Researcher: The binder covers a stretch of strands, with neighbouring loops and helices, on a VRR-NUC domain-containing protein from Pectinatus.

The target sequence is: MLERDLEHKFKKEVQKRLNAFVWKFVSPGIAGVPDRLVILPNGRCIFAELKKEGETLRPLQLYRRQQLQKMGMAVWVIDSNEKIREFINAYKV

The starting design, a helical minibinder of 92 residues, is: GSSSSAEEAAMARAKKQLIPILKFLADETTDKDDRKFLKKALRILKSYKDAREAIIALFKFAREYQRANGDDDDEEEDEEDEAEALKKKSSS

Predicted starting complex, target first:
């Protein structure tokens, strides 16, 4: 599956299945910041980083993820359809 | 509330979470354009008394910003559905 297809699927499935808002949060160049923000119906905000299958977080992305998690934010890495399903299952009511 | 007190609480929760995050990210970024975006986003969230309106305005700003920069395919998607979905959650 192409990376663009994964991005579209994540947005469509999360918006549909979780009644959530998914937006592309920042343009490339913000050091390590996840590029997707999800707002759940209960108001909880969750960051998501889309990656090609087999890619991992770069060191700065990992550092930023840890900082955001310390501030109370969940940060997901979505690199497959299985991860999309896991994300949906984690936040399904 | 008339728009559901549960949803009003949810939108206030989202706004509360985003303000310190946007401030942190704005302080951390060194890129001038990214910092401008984040500072404006923060200002928008803080300028609306109604949290739902603040989030809608933020979402709209982010889309316009990305559209003006010509690098986001989100403008090809159902752009109004995102704003409408937020409004639909407040409908009875």
């Amino acid at each position: 599956m192409l990376e663009r297809d994964l991005e579209h699927k994540f947005k469509k499935e999360v918006q549909k299945r979780l009644n959530a808002f998914v937006w592309k949060f920042v343009s490339p160049g913000i050091a390590g910041v996840p590029d997707r923000l999800v707002i759940l119906p209960n108001g909880r905000c969750i960051f998501a980083e889309l990656k090609k299958e087999g890619e991992t977080l770069r060191p700065l992305q990992l550092y930023r993820r840890q900082q955001l998690q310390k501030m109370g934010m969940a940060v997901w890495v979505i690199d497959s359809n299985e991860k999309i399903r896991e994300f949906i299952n984690a936040y399904k009511v | 509330g008339s728009s559901s007190s549960a949803e009003e609480a949810a939108m206030a929760r989202a706004k509360k979470q985003l303000i310190p995050i946007l401030k942190f990210l704005a302080d951390e970024t060194t890129d001038k354009d990214d910092r401008k975006f984040l500072k404006k986003a923060l200002r928008i969230l803080k300028s609306y008394k109604d949290a739902r309106e603040a989030i809608i305005a933020l979402f709209k700003f982010a889309r316009e910003y990305q559209r003006a920069n010509g690098d986001d395919d989100d403008e090809e998607e159902d752009e109004e559905d995102e704003a409408e979905a937020l409004k639909k959650k407040s409908s009875s």

Modeller: All the structures and outcomes here are computed, so experiments could show something different. Each candidate is made from the best design so far and compared with it. Swaps are always in the binder.

Researcher: Estimate whether Arg13Val, Ile21Val, Asp71Asn and Ala85Gly together improve, impair or maintain binding.

Modeller: They are predicted to impair it. In the binder's first helix, Val13 gives up arginine's packing against target Gly43 and Arg44, and the shorter Val21 no longer reaches target Leu68. Positions 71 and 85 hardly meet the target either way. Lost packing may be the cause, though no single swap can be blamed.

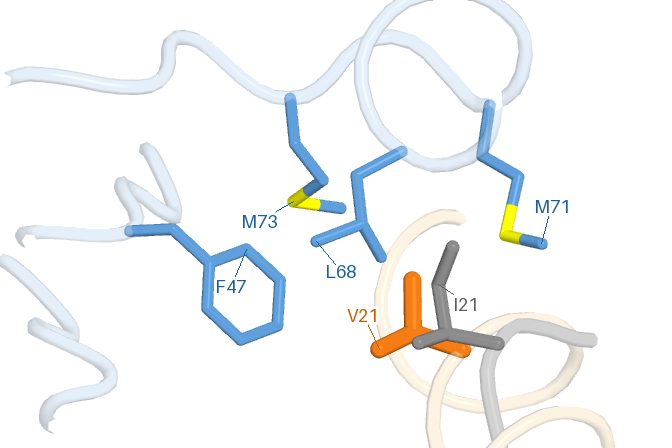
Ile21Val with target Phe47, Leu68, Met71 and Met73, showing the old side chain in gray, the new in orange and target residues in blue. Each close-up shows one of several predicted models, with close polar atoms joined by dashes; some don't hold up in repeat predictions, and the text doesn't count them.

Researcher: How would Arg13Ser, Ile21Phe, Phe24Lys and Leu86Tyr change the binder's engagement with the target?

Modeller: They weaken the modelled engagement. The bulkier Phe21 reaches target Phe25 and Val33 but leaves Met71 and Met73. Lys24 also loses target Met71, a nonpolar partner better suited to a ring than a charge. Ser13 only grazes the target, and Tyr86 comes off target Phe21.

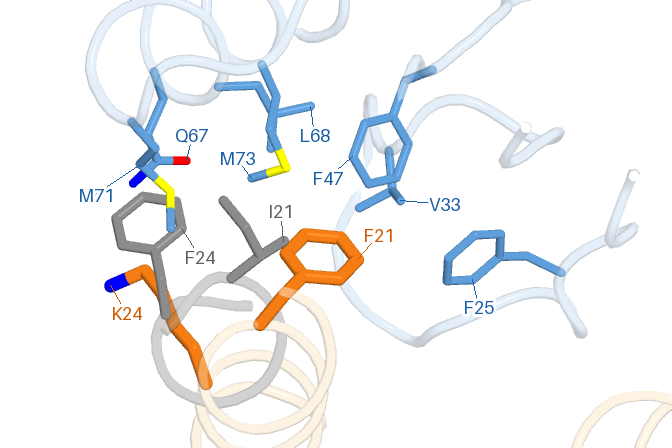
Ile21Phe and Phe24Lys with target Phe25, Val33, Phe47, Gln67, Leu68, Met71 and Met73.

Researcher: How's binding affected by Arg13Gln, Leu18Asn, Asp34Met and Asp74Glu?

Modeller: It isn't much, by prediction, although the binder shifts. Asn18 trades packing on target Leu37 and Cys45 for a hydrogen bond to the backbone of Gly43. Met34, in the second helix, trades a hydrogen bond with target Ser27 for packing on Trp23 and Phe25. Gln13 and Glu74 hold no contact. Gains and losses may cancel, and the starting design stays.

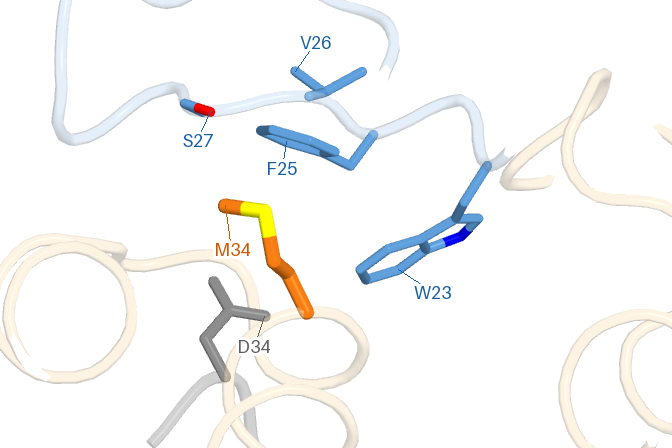
Asp34Met with target Trp23, Phe25, Val26 and Ser27, the old binder overlaid on the new pose.

Researcher: Classify the effect of Leu25Ser on binding as increased, decreased or unchanged.

Modeller: Sharply decreased, in the prediction. The binder's Leu25 rests against target Phe25 and Val33, and with serine the binder has no reliable placement. A small polar side chain probably cannot cover that hydrophobic patch.

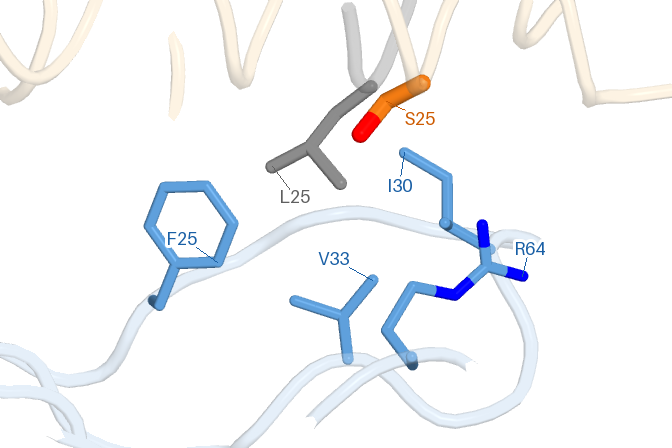
Leu25Ser with target Phe25, Ile30, Val33 and Arg64.

Researcher: Are Ala14Tyr, Phe24Lys, Gln66Asp and Leu86Lys likely to improve, impair or maintain binding?

Modeller: Impairment is predicted, with the binder sitting differently. Ala14 lies close enough to target Gly43 for their backbones to hydrogen-bond, whereas the large Tyr14 lies against target Arg44. Lys24 puts a positive charge near target Arg64, which should repel it. Asp66 contacts target Phe21 in place of the Lys24 backbone, and the binder's Lys86 loses contact.

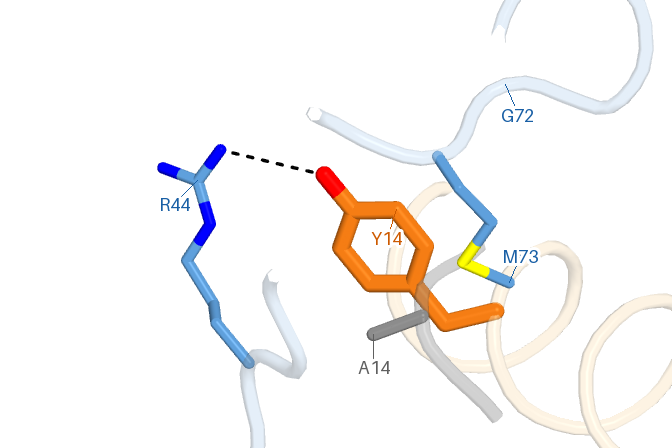
Ala14Tyr with target Arg44, Gly72 and Met73, the old binder overlaid on the new pose.

Researcher: What would Asp74Ser do to engagement?

Modeller: It is expected to weaken it. This binder loop residue forms a salt bridge with target Lys11, which neutral serine cannot do, and some first-helix contacts go too. The bridge may matter, but the earlier candidate containing Glu74 lost it at no net cost.

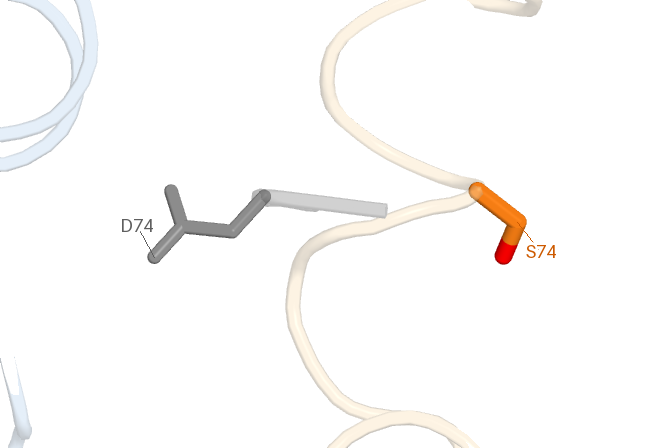
Asp74Ser, the old binder overlaid on the new pose, with no target residue close enough to draw.

Researcher: How's binding affected by Ala62Leu?

Modeller: Very positively, according to the prediction. In the third helix, Ala62 touches target Trp23, while Leu62 packs against target Phe25. The binder shifts, bringing its Thr29 and Asp34 to target Pro28. The larger hydrophobic side chain plausibly seats it better on the strand and loop. This becomes the best design so far.

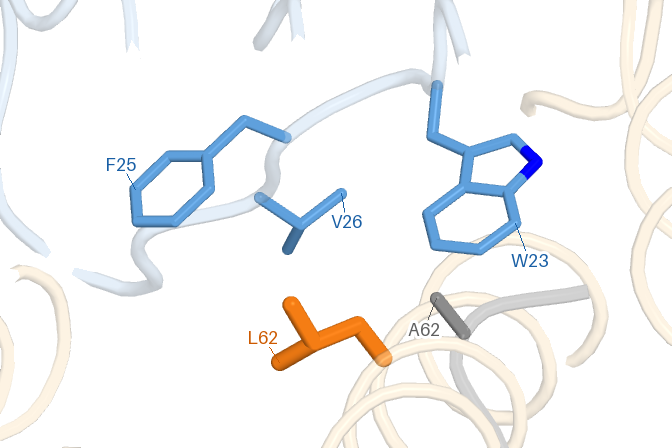
Ala62Leu with target Trp23, Phe25 and Val26.

Researcher: Is binding increased, decreased or unchanged by Leu38Tyr, Glu82Gln and Ala85Arg?

Modeller: Predicted binding is increased. In the second helix, Leu38 simply touches target Pro28, whereas Tyr38 packs along Ser27, Pro28 and Ile30 and hydrogen-bonds to that loop's backbone. In the fourth helix, Gln82 keeps target Trp23 and adds hydrogen bonds to Gln15 and the Val22 backbone. Arg85 keeps target Phe21 and bonds to the Ala20 backbone. All supply hydrogen-bond donors that exposed carbonyls can use, so they may share the credit. All three carry forward.

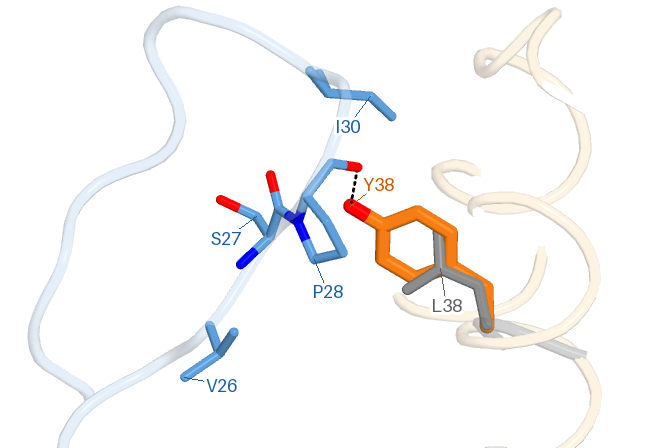
Leu38Tyr with target Val26, Ser27, Pro28 and Ile30.

Researcher: Estimate whether Asp34Pro improves, impairs or maintains binding.

Modeller: It likely maintains it, going by the prediction. Proline keeps aspartate's contact with target Pro28 and adds Gly29. The charge seems dispensable here, but the swap brings no clear gain and is not kept.

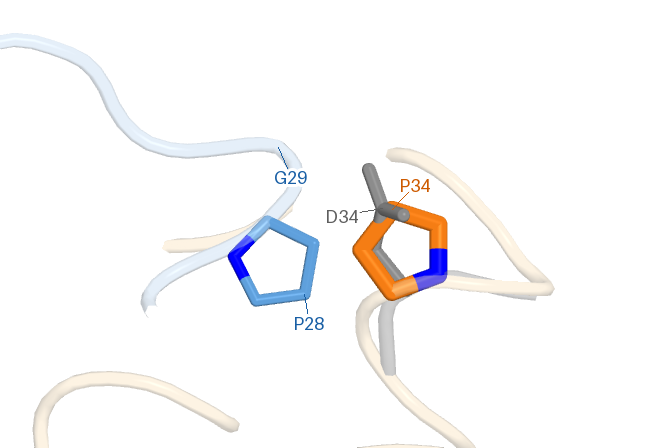
Asp34Pro with target Pro28 and Gly29.

Researcher: How would Leu18Ala, Leu22Met, Ile55Leu and Tyr65Phe change engagement?

Modeller: They greatly weaken predicted engagement. Ala18 is too short to reach target Leu37 and Cys45, and Phe65 keeps target Pro28 but loses Val26. Met22 settles against target Phe25, while Leu55 loses already faint contacts. The first helix also comes off target Ile39 and Leu68, suggesting that this nonpolar face loosens.

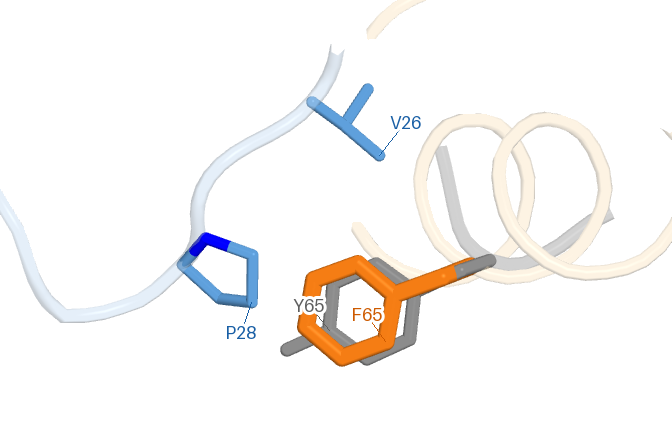
Tyr65Phe with target Val26 and Pro28.

Researcher: How's binding affected by Gln17Met, Leu62Trp and Asp78Phe?

Modeller: Negatively, in the model. Met17 adds packing on target Met73 but cannot make glutamine's hydrogen bonds to the backbone of Gly43 and Cys45. Phe78 forfeits a salt bridge with target Lys11 and a hydrogen bond with Gln15. Leu62 now rests on target Val26, and Trp62 adds Phe25 and a backbone hydrogen bond. The polar losses may outweigh those gains.

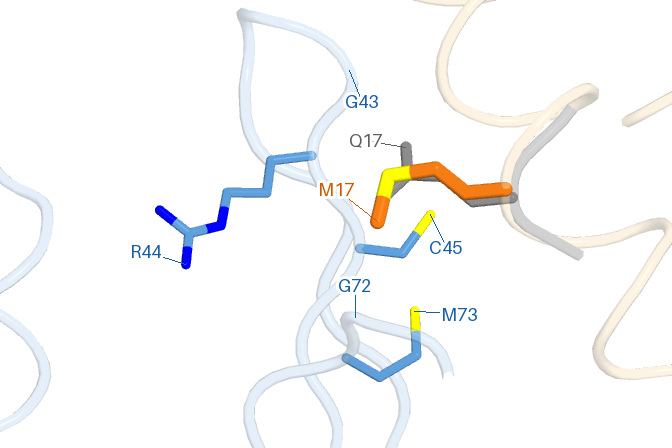
Gln17Met with target Gly43, Arg44, Cys45, Gly72 and Met73.

Researcher: Classify the effect of Phe24Trp, Leu58His, Glu75Asp and Glu84Lys on binding.

Modeller: Increased, as computed. Trp24 retains target Gln67 and Met71, and its broader ring extends along that helix to Arg64 and Leu68. Asp75 keeps the salt bridge with target Arg36 and adds one with Lys11, though it remains near the like-charged Glu7. Positions 58 and 84 have no lasting contact before or after. Trp24 and Asp75 are plausible contributors, but neither is isolated. All four join the best design so far.

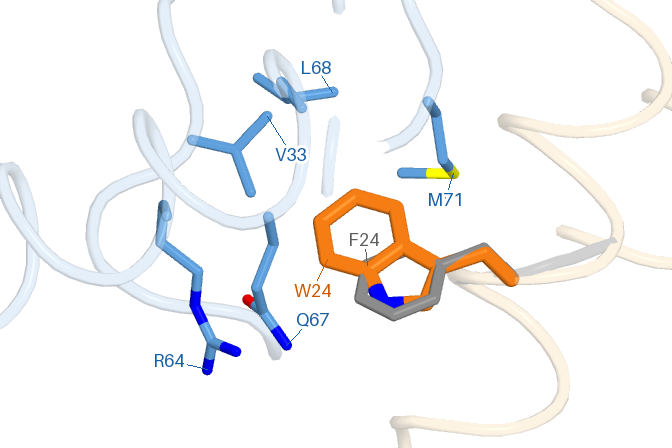
Phe24Trp with target Val33, Arg64, Gln67, Leu68 and Met71.

Researcher: Is Phe59Leu likely to improve, impair or maintain binding?

Modeller: It is predicted to impair it. From the third helix, Phe59 spans target Trp23 and Leu37, while leucine reaches only Trp23. The binder's Met11 and Ile55 also leave target Ile39. The ring appears to fill this hydrophobic space better.

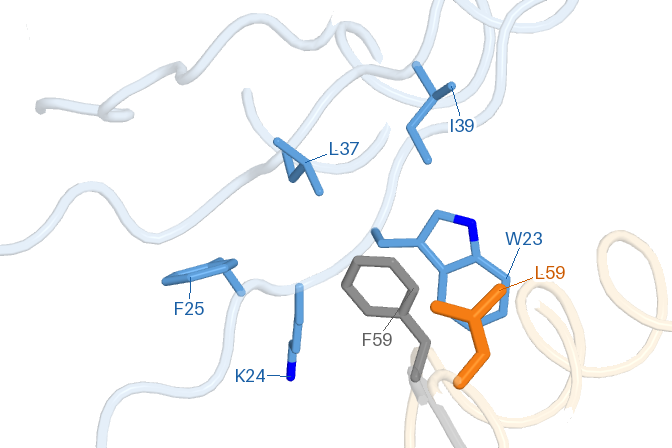
Phe59Leu with target Trp23, Lys24, Phe25, Leu37 and Ile39.

Researcher: How would Ala10Gln, Gln17Met, Thr29Ile and Glu79Val change engagement?

Modeller: Modelled engagement weakens. Gln10 moves from target Asn42 to Phe21, Pro41 and the Leu40 backbone, and Ile29 adds target Gly29. But Met17 again sacrifices its hydrogen bonds, and Val79 loses the bond to the target's Lys24 backbone and most contact with Trp23. Nonpolar side chains probably serve those backbone groups poorly.

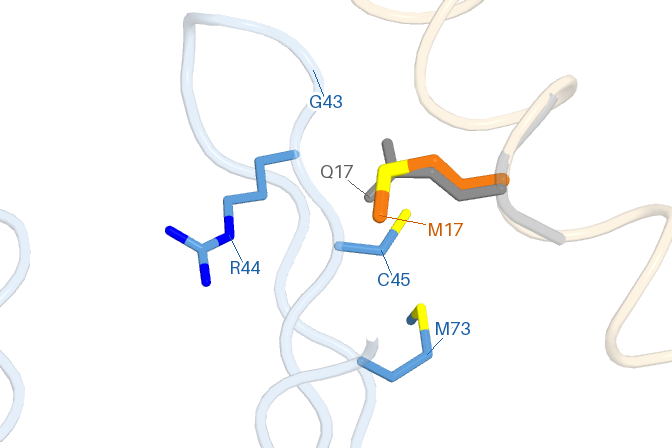
Gln17Met with target Gly43, Arg44, Cys45 and Met73.

Researcher: How's binding affected by Ala10Leu, Glu28Asp, Leu62Tyr and Asp78Ser?

Modeller: Very negatively, by prediction. Leu10 still touches target Asn42, and Asp28 still pairs with target Arg64. Tyr62 spreads from target Val26 across Trp23, Lys24 and Phe25, adding backbone hydrogen bonds. Ser78 loses target Gln15, and the first helix leaves target Leu37 and Ile39. That also happens in the Trp62 candidate, so a large ring may prop the helix away, though the contacts don't fully explain so large a drop.

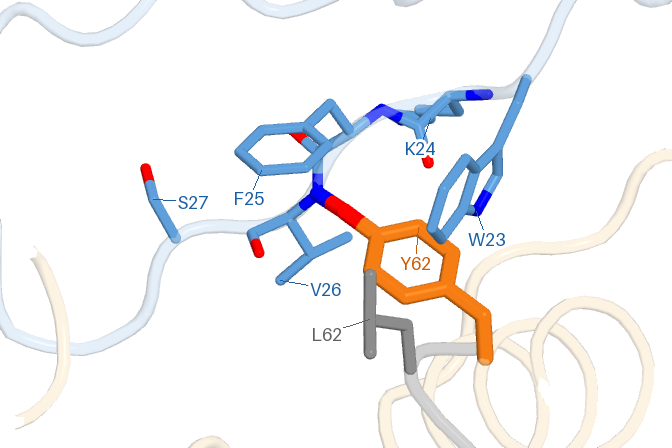
Leu62Tyr with target Trp23, Lys24, Phe25, Val26 and Ser27.

Researcher: Do Phe59Leu, Lys60Glu and Gln66Met leave binding increased, decreased or unchanged?

Modeller: Decreased, in the prediction. Leu59 again misses target Leu37. Met66 keeps target Val26 but loses Lys24, and position 60 stays clear of the target with either charge. Since Phe59Leu is unfavorable alone, it could account for this.

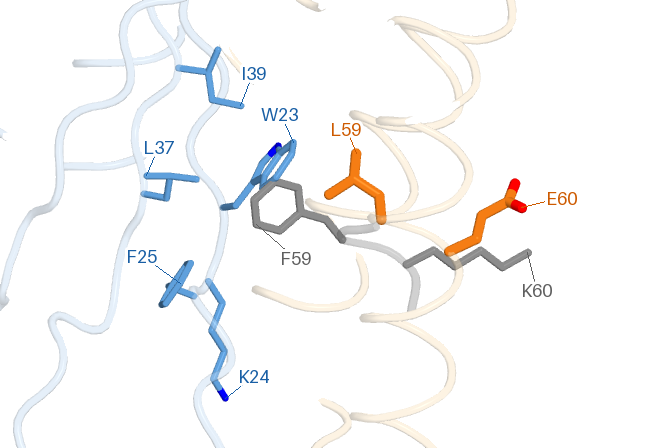
Phe59Leu and Lys60Glu with target Trp23, Lys24, Phe25, Leu37 and Ile39.

Researcher: Estimate whether Leu25Val, Phe37Val and Arg85Phe improve, impair or maintain binding.

Modeller: The prediction is that they impair it. Val25 keeps target Ile30 but loses Phe25, and Val37 gives up packing on target Val26 and Pro28. Phe85 gains target Trp23 at the price of the hydrogen bond to Ala20. Both valines are hydrophobic, but they seem too short for these sites.

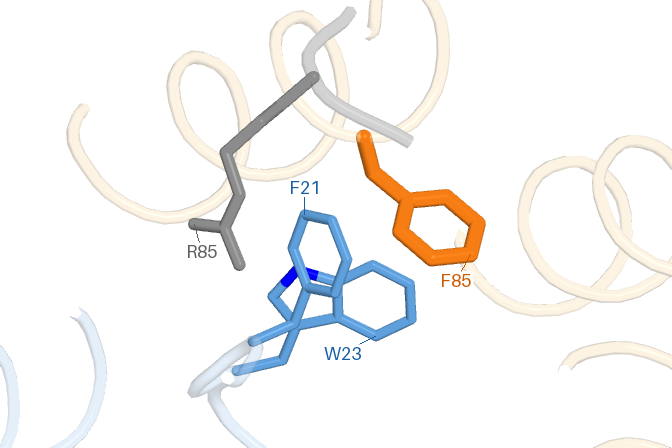
Arg85Phe with target Phe21 and Trp23, the old binder overlaid on the new pose.

Researcher: How would Arg13Gly, Gln66Met and Asp73Asn change engagement?

Modeller: They leave predicted engagement about the same. Gly13 loses arginine's hydrogen bond to the target's Asn42 backbone and nearly all its packing. Met66 covers target Lys24 and Val26 as glutamine does, and Asn73 merely brushes target Lys24. Arg13 therefore looks less important than its contacts suggest. These swaps are not kept.

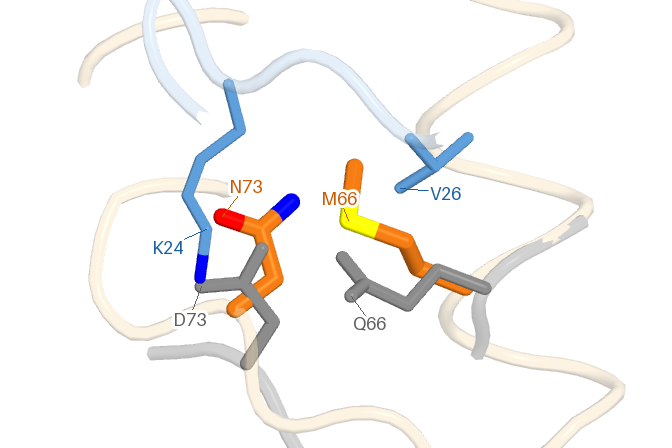
Gln66Met and Asp73Asn with target Lys24 and Val26.

Researcher: Which design is best overall?

Modeller: The one carrying Ala62Leu, Leu38Tyr, Glu82Gln, Ala85Arg, Phe24Trp, Leu58His, Glu75Asp and Glu84Lys. It has a confidently modelled interface and is predicted to bind far better than the start.

Its sequence is: GSSSSAEEAAMARAKKQLIPILKWLADETTDKDDRKFYKKALRILKSYKDAREAIIAHFKFLREYQRANGDDDDDEEDEEDQAKRLKKKSSS

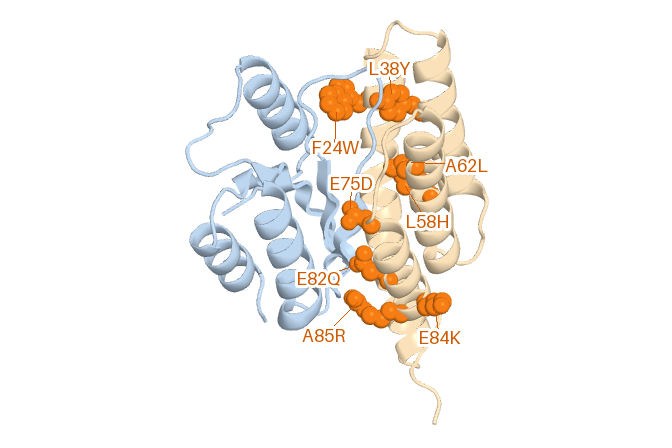
The final complex, with the target in pale blue, the binder in pale orange and side chains that differ from the start as orange spheres.

Researcher: So what does this target want from a binder?

Modeller: The predictions favor well-fitted hydrophobic side chains over its strands. Single swaps give the clearest evidence: leucine at binder position 25 against target Phe25, leucine at 62 by target Val26, and phenylalanine at 59 across target Trp23 and Leu37. Grouped swaps, less decisively, favor the binder's Ile21 and Trp24 against the target helix bearing Leu68 and Met71, and its Phe37 and Tyr38 around target Pro28.

Around that core, they favor hydrogen bonds to the target's backbone from the binder's Gln17, Tyr38, Glu79, Gln82 and Arg85, and acidic side chains near target Lys11, Arg36 and Arg64. Binder positions 13 and 34 look more tolerant.

They count against shrinking binder positions 25 or 59 and, more tentatively, against alanine at 18, lysine at 24, methionine at 17 and large rings at 14 or 62. Extra contacts at one position can come with lost packing elsewhere, so the predictions favor side chains that let the whole binder stay seated.